User: The target is Mitochondrial Rho GTPase 3 (MIRO3) from Arabidopsis thaliana.

Target sequence: RKVVQCFVFGPKNAGKSALLNQFIGRSYDDDSNNNNGSTDEHYAVNMVKEPGVISDTDKTLVLKEVRIKDDGFMLSKEALAACDVAIFIYDSSDEYSWNRAVDMLAEVATIAKDSGYVFPCLMVAAKTDLDPFPVAIQESTRVTQDIGIDAPIPISSKLGDVSNLFRKILTAAEN

Starting nanobody, numbered sequentially: QLQLVESGGGLVQAGGSLRLSCTASEQTYMMGWFRQGPGKEREFVARISYYGQSTYYADSVKGRFTISRDNAKNTLYLQMNSLKSEDTAVYYCARSQMLYWYQPSDYDSWGKGTRVTVSS

Folding the sequences together gives this model.
Amino acid sequence: RKVVQCFVFGPKNAGKSALLNQFIGRSYDDDSNNNNGSTDEHYAVNMVKEPGVISDTDKTLVLKEVRIKDDGFMLSKEALAACDVAIFIYDSSDEYSWNRAVDMLAEVATIAKDSGYVFPCLMVAAKTDLDPFPVAIQESTRVTQDIGIDAPIPISSKLGDVSNLFRKILTAAEN
Amino acid sequence: QLQLVESGGGLVQAGGSLRLSCTASEQTYMMGWFRQGPGKEREFVARISYYGQSTYYADSVKGRFTISRDNAKNTLYLQMNSLKSEDTAVYYCARSQMLYWYQPSDYDSWGKGTRVTVSS
């Protein structure tokens, strides 16, 4: 599989647009891979490499930002057919952001089951360079265990943390 | 073992209101209300996500019923307003163990029910 479609969910101001910009900026800063750092308002496309590995494998990752409205998503059920991985980003310093992301995950998972689509879901804790909201680690650990998914993946402004997220997205898509 | 106990049912005149409660013996995630009227199959009434940010209602109760929860008390609520005779039923609260929660088969734990009778 050469192209992986990753749908990016999460409440307003959680860091969705910042992640897409970071994905393009990271690729643009790497002159050896300056070929697909494009974006429009709702998605970003770039290649993901694992430098230093004897047999490197390049994959194209598409991050599609999904916007939310009152009665659901600004996304048709047919569009979910293209989803290989869903990520749910929340602001780790904002308890409301966490609450909203968990509830979005539940709704997306329900829609996917109703439509017959199967794809992995990942939680992403953004802005880990800020103080987390009280009980954030305890709550996130408890909830992710209860619903049967991995603990949230942290990201910050550090380049290494972001690269790890993209690699985990590609790994989830293969399983 | 998880136990769900409903309360708040009773006899009420048409146009009246009741508030149902469901107390869980431990913290739960996805919850909903169902009902079974005389001679009818169990039907969906309302569901609420864990943090309460997503709610959904059957068309027959939309605008009249409000689902809510208080996670500190492990309690689920159903505020029923403008009650009609066709709302007469045994009301059940239910918990889904996973993310899937829109069909009765997705729910793995059920209360014993509380009876609501709406007189004309």
């Amino acid at each position: 599989r050469k192209v992986v479609q990753c749908f990016v969910f999460g409440p307003k101001n959680a860091g969705k647009s910042a992640l897409l910009n970071q994905f393009i900026g990271r690729s643009y800063d790497d002159d050896s891979n300056n070929n697909n750092g494009s974006t429009d308002e709702h998605y970003a496309v770039n290649m993901v490499k694992e430098p230093g590995v004897i047999s490197d494998t390049d994959k194209t990752l598409v991050l599609k930002e999904v916007r939310i409205k009152d009665d659901g998503f600004m996304l048709s059920k047919e569009a979910l057919a293209a989803c290989d991985v869903a990520i749910f980003i929340y602001d780790s310093s904002d308890e409301y952001s966490w609450n909203r992301a968990v509830d979005m995950l539940a709704e997306v998972a329900t829609i996917a089951k109703d439509s017959g689509y199967v794809f992995p879901c990942l939680m992403v804790a953004a802005k880990t360079d800020l103080d987390p909201f009280p009980v954030a680690i305890q709550e996130s650990t408890r909830v992710t265990q209860d619903i049967g998914i991995d603990a949230p993946i942290p990201i910050s402004s550090k380049l290494g943390d972001v690269s790890n997220l993209f690699r985990k997205i590609l790994t989830a898509a293969e399983n | 073992q998880l136990q769900l106990v409903e309360s708040g049912g009773g006899l009420v005149q048409a146009g009246g209101s009741l508030r149902l409660s469901c107390t869980a013996s431990e913290q739960t995630y996805m919850m909903g209300w169902f009902r079974q009227g005389p001679g009818k199959e169990r039907e969906f009434v309302a569901r609420i996500s864990y943090y309460g940010q997503s709610t959904y209602y059957a068309d027959s109760v939309k605008g009249r019923f409000t689902i809510s929860r208080d996670n500190a008390k492990n309690t689920l609520y159903l505020q029923m307003n403008s009650l009609k005779s066709e709302d007469t039923a045994v009301y059940y609260c239910a918990r889904s163990q996973m993310l899937y929660w829109y069909q009765p088969s997705d729910y793995d734990s059920w209360g014993k029910g509380t009876r609501v009778t709406v007189s004309s």

Reply: Every structure and outcome here is a computed prediction, not an experimental measurement.

User: What happens to binding if we go with Y29->W in the binder?

Reply: Predicted binding gets weaker, so the starting design remains the running best. Binder Y29 rests against I147 on a target helix, while the tryptophan variant has no reliable placement on the target. The larger ring may fit poorly there.

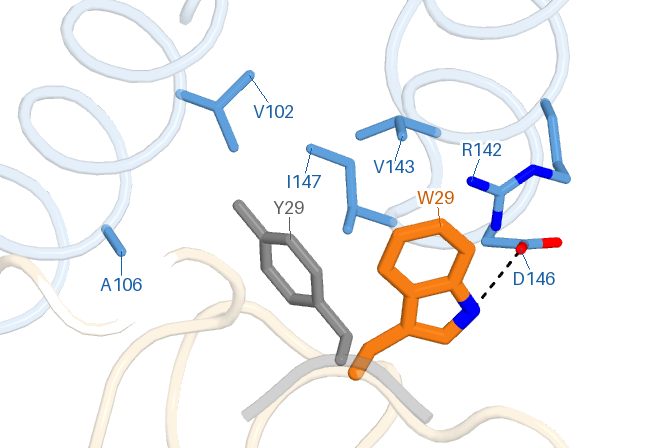
Y29->W near target V143, D146 and I147, with the old side chain gray, the new one orange and target residues blue. Dashes in these pictures mark polar contacts in a single prediction; the text counts only contacts that most of the models share.

User: Assuming the Y102->S variant were built, would it beat the running best?

Reply: Yes, it is predicted to, and it becomes the running best. The tyrosine lies against target T110 and D114, whereas serine hydrogen-bonds to D114. A short polar side chain seems to suit that carboxylate better than a bulky ring.

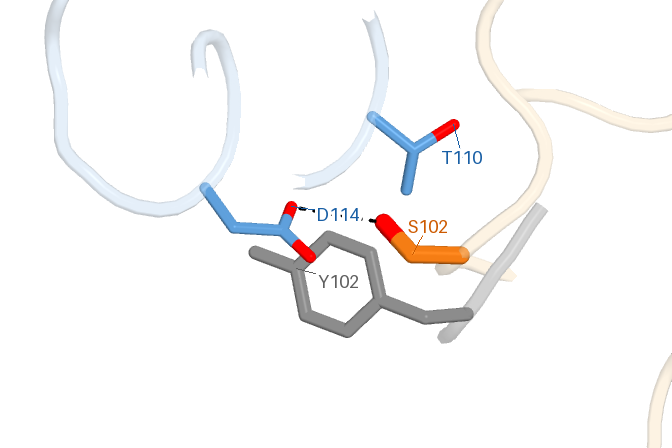
Y102->S beside target T110 and D114.

User: Do R47->Q and W101->Q together tend to improve or spoil binding?

Reply: They are predicted to spoil it badly, and neither is kept. Binder R47 has no consistent contact in the running best, but W101 covers target A106 and T110, hydrogen-bonding to T110 and the backbone of A106. The variant has no dependable pose. Losing the ring is a plausible cause, though this trial cannot separate the substitutions.

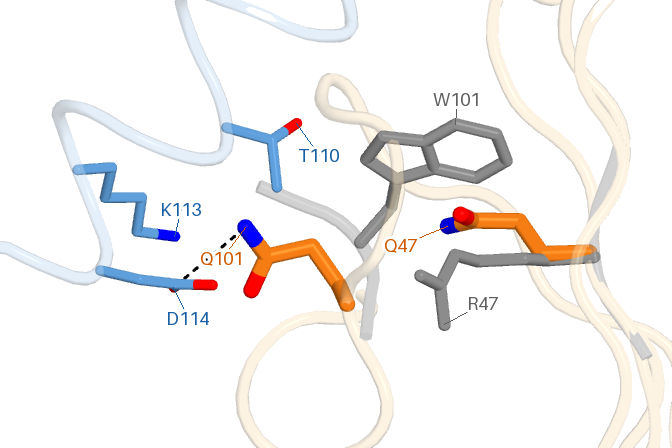
W101->Q and R47->Q with target T110, K113 and D114, the old binder overlaid on the new pose.

User: What happens if we go with Y29->L and Y100->D?

Reply: Modelled binding gets much weaker, so the running best stands. Binder Y29 only grazes target V143, D146 and I147, while Y100 leans on target A109 and K113. With both replaced, the binder cannot be placed with confidence. Aspartate could in principle pair with lysine, but it lacks a broad packing surface. Either substitution could be responsible.

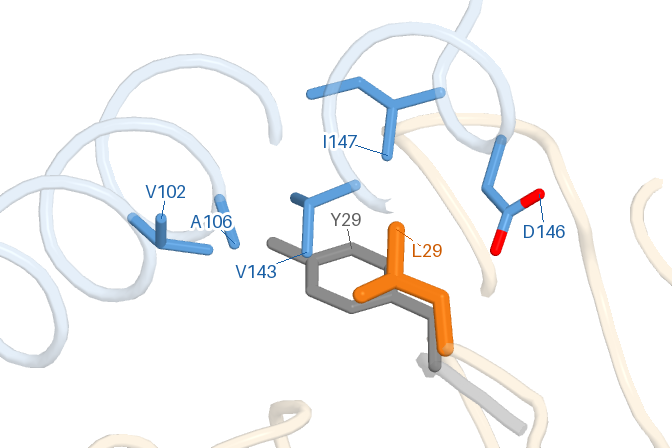
Y29->L near target V143, D146 and I147.

User: Would a variant with just Y100->Q beat the running best?

Reply: Probably not; it is predicted to fall short and is set aside. Glutamine still touches target K113 but loses A109. Binder Q27 and Y50 also lose hydrogen bonds to target R142, as does binder S54 to target E107, although new contacts form with target D103, A106 and T110. The ring probably helps seat the binder along this helix.

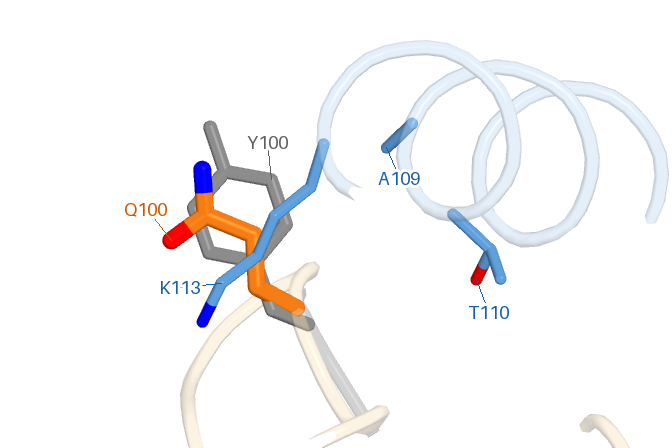
Y100->Q beside target A109, T110 and K113.

User: Could you tell me whether Q53->G with W101->Y improves or spoils binding?

Reply: The pair improves predicted binding, and both enter the running best. Glycine gives up the glutamine's packing against target R100 and D103 but keeps the backbone hydrogen bond to D103. Binder Y101 covers target A106 and T110 as tryptophan does, with a backbone hydrogen bond to T110 replacing the earlier bonds. Binder S54 stops packing against target E107. These contacts don't explain the gain, and neither substitution can take the credit alone.

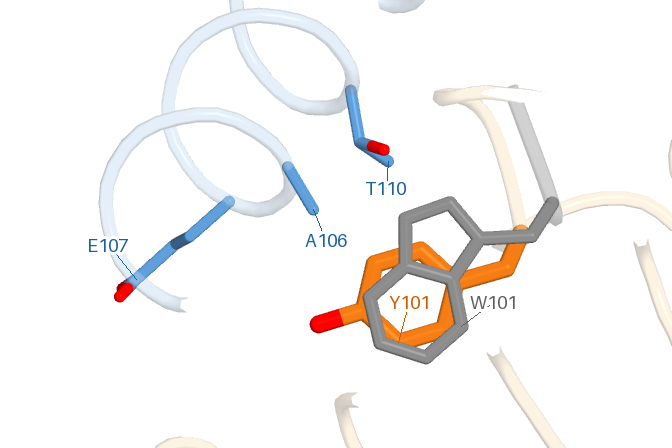
W101->Y beside target A106, E107 and T110.

User: What happens to binding with G53->Q and Q97->N?

Reply: It is computed to be far weaker, and both are dropped. Binder G53 bonds through its backbone to target D103, and binder Q97 brushes target D146 and I147. The variant has no trustworthy pose. Since earlier designs accommodate glutamine at 53, the shorter side chain at 97 is suspect, but it is not tested alone.

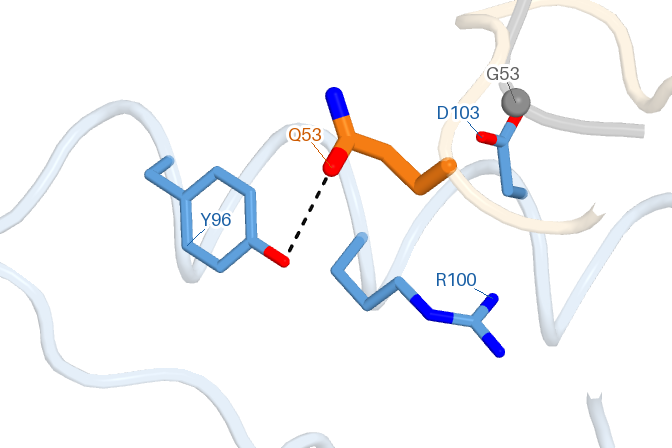
G53->Q near target Y96, R100 and D103.

User: If the Y50->D variant were built, would it outdo the running best?

Reply: Probably not; it is expected to fall far short and is not kept. Binder Y50 hydrogen-bonds to target R142 and, through its backbone, to target D103. With aspartate, no clear binding arrangement emerges. Removing the ring and placing a negative charge near D103 may both be costly.

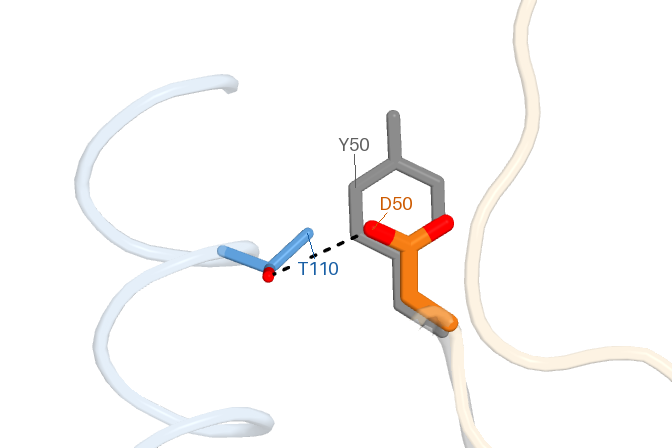
Y50->D with target T110, the old binder overlaid on the new pose.

User: Does the Y29->A substitution tend to help or harm binding?

Reply: It harms predicted binding severely, so tyrosine stays. In this running best, binder Y29 hydrogen-bonds to target R142 and D146 and lies against D146. The alanine variant cannot be reliably placed, perhaps because a methyl group offers neither the reach nor the polar tip for those contacts.

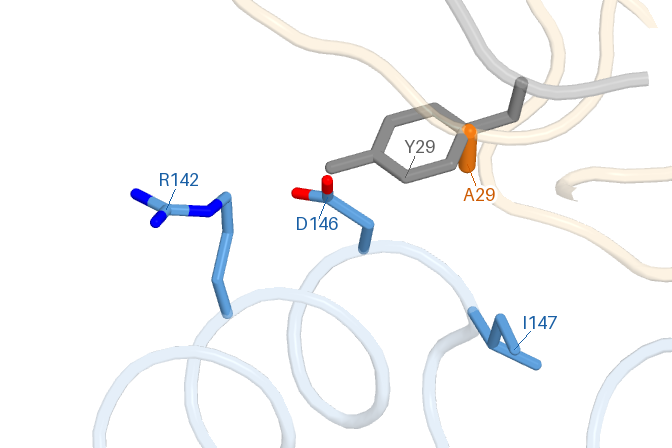
Y29->A near target R142, D146 and I147.

User: What happens if we go with Q97->E?

Reply: Predicted binding gets much weaker, and the running best is unchanged. Binder Q97 makes only light contact with target D146 and I147, yet glutamate leaves the pose uncertain. The side chains are nearly the same shape, which suggests repulsion from D146 or the loss of a well-placed hydrogen-bond donor.

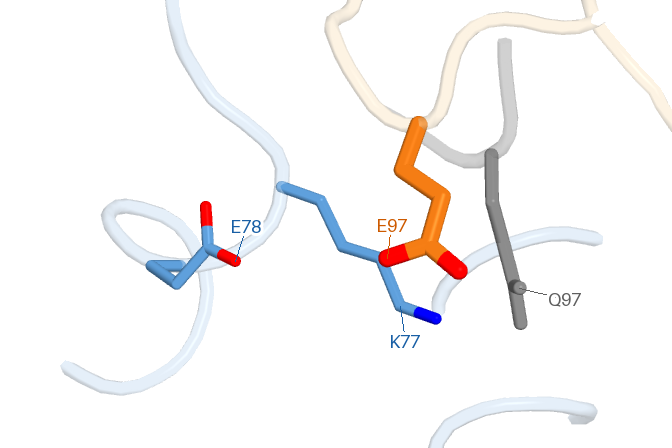
Q97->E with target K77 and E78, the old binder overlaid on the new pose.

User: Would a variant carrying Y51->F and G53->Q beat the running best?

Reply: Probably not; it is predicted to be far worse, and neither is carried forward. Binder Y51 nestles against target W98, N99, V102 and D103 and hydrogen-bonds to W98 and E139. Its backbone, like that of binder G53, bonds to D103. The variant has no convincing pose. Phenylalanine lacks the hydroxyl needed for the side-chain bonds, a likely cost, though the substitution at 53 may contribute.

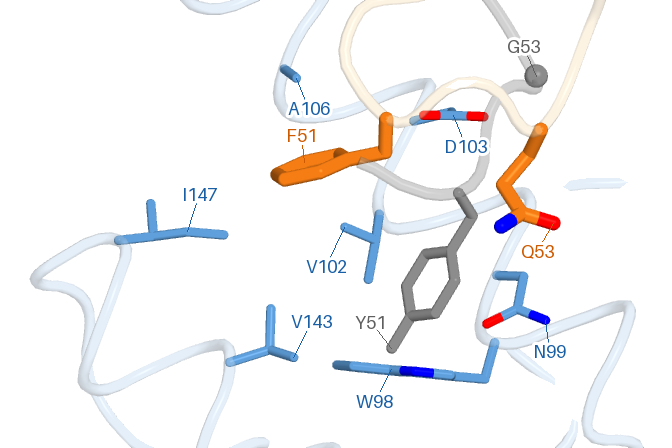
Y51->F and G53->Q near target W98, N99, V102 and D103.

User: Do Q27->R and M98->S tend to improve or spoil binding?

Reply: They are predicted to improve it greatly, giving a new running best. Binder Q27 only skims target R142, whereas arginine lies against it, despite their like charges, and forms a salt bridge with target E139. Binder M98 has no stable contact, and serine just reaches target I147.

Elsewhere, binder Y29 and S54 gain packing against target V143 and E107 respectively, and binder Q97 bonds to the backbone of target D146. Binder Y29 and Y50 lose their hydrogen bonds to R142. The salt bridge is an appealing explanation, but neither substitution is isolated.

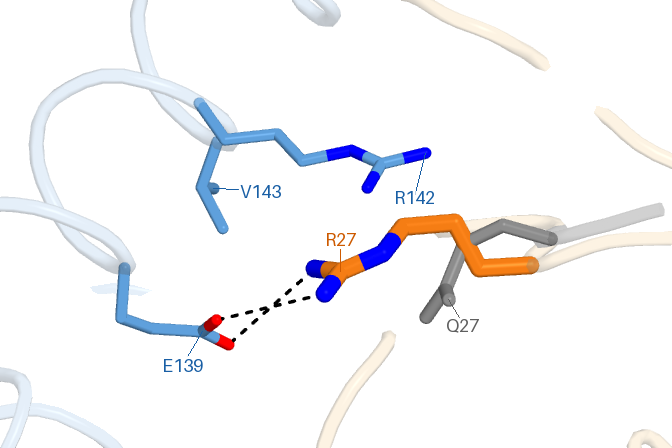
Q27->R beside target E139, R142 and V143.

User: What happens to binding with Y50->H and Q103->N?

Reply: Nothing really; predicted binding is roughly unchanged, so neither is adopted. Histidine keeps the backbone hydrogen bond to target D103, and asparagine, like glutamine, only grazes target D114. Binder L99 loses contact with target I147. A backbone bond and a marginal contact plausibly tolerate such conservative replacements.

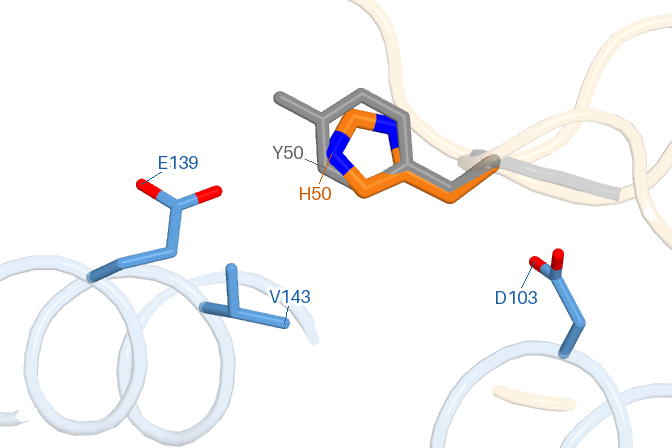
Y50->H near target D103, E139 and V143.

User: Assuming the Y29->E variant were built, would it beat the running best?

Reply: Probably not; they are predicted to be even, and tyrosine stays. Binder Y29 lies across target V143, D146 and I147 and hydrogen-bonds to D146. Glutamate keeps only the packing against D146, bringing like charges together. Binder Q97 and Y101 lose hydrogen bonds, but binder M30 now meets target I147, and binder Y50 meets target V102 and V143. That packing may compensate, and position 29 may matter less with binder R27 and S98 present.

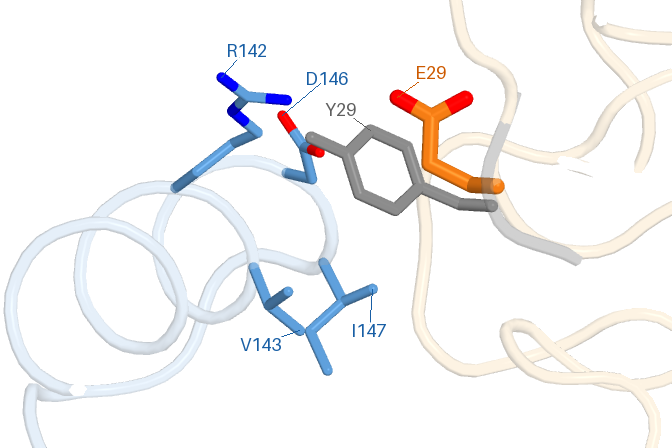
Y29->E near target R142, V143, D146 and I147.

User: Which design is best overall?

Reply: The one carrying Q27->R, Q53->G, M98->S, W101->Y and Y102->S. It is predicted to bind far better than the start, with a confidently modelled interface.

Its sequence: QLQLVESGGGLVQAGGSLRLSCTASERTYMMGWFRQGPGKEREFVARISYYGGSTYYADSVKGRFTISRDNAKNTLYLQMNSLKSEDTAVYYCARSQSLYYSQPSDYDSWGKGTRVTVSS

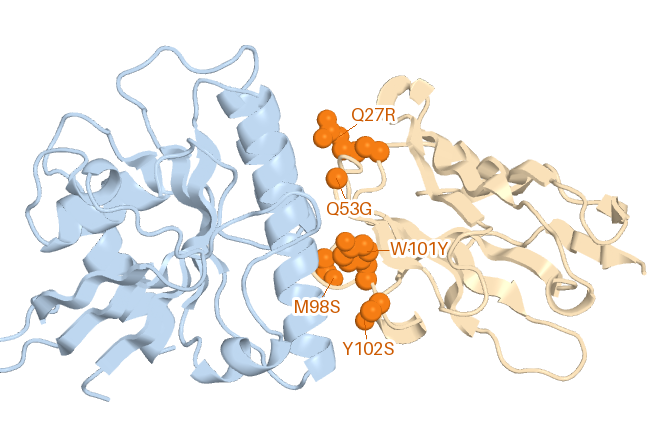
The whole final complex, with the target pale blue, the binder pale orange and side chains that differ from the start as orange spheres.

User: What does this target want from a binder?

Reply: The predictions favor a binder that engages two helical stretches. Along target W98 to D114, they favor tyrosine at binder 51, hydrogen bonds from binder 49 to 53 around target D103, and aromatic rings at binder 100 and 101. A small hydrogen-bonding residue at binder 102 suits target D114, and acidic binder D106 pairs with target K113. Hydrophobic binder L99 spans the stretches, touching target L105, A109 and I147.

Along target E139 to I147, they favor glutamine at binder 97 and arginine at 27 together with serine at 98. Tyrosine suits binder 29, though glutamate matches it in the final design.

They disfavor acidic side chains at binder 50 and 97, glutamine at 100 and, in the backgrounds tried, alanine or tryptophan at 29. Removing the hydroxyl at 51, shortening 97 or losing the ring at 101 also looks risky, though that evidence comes only from paired substitutions.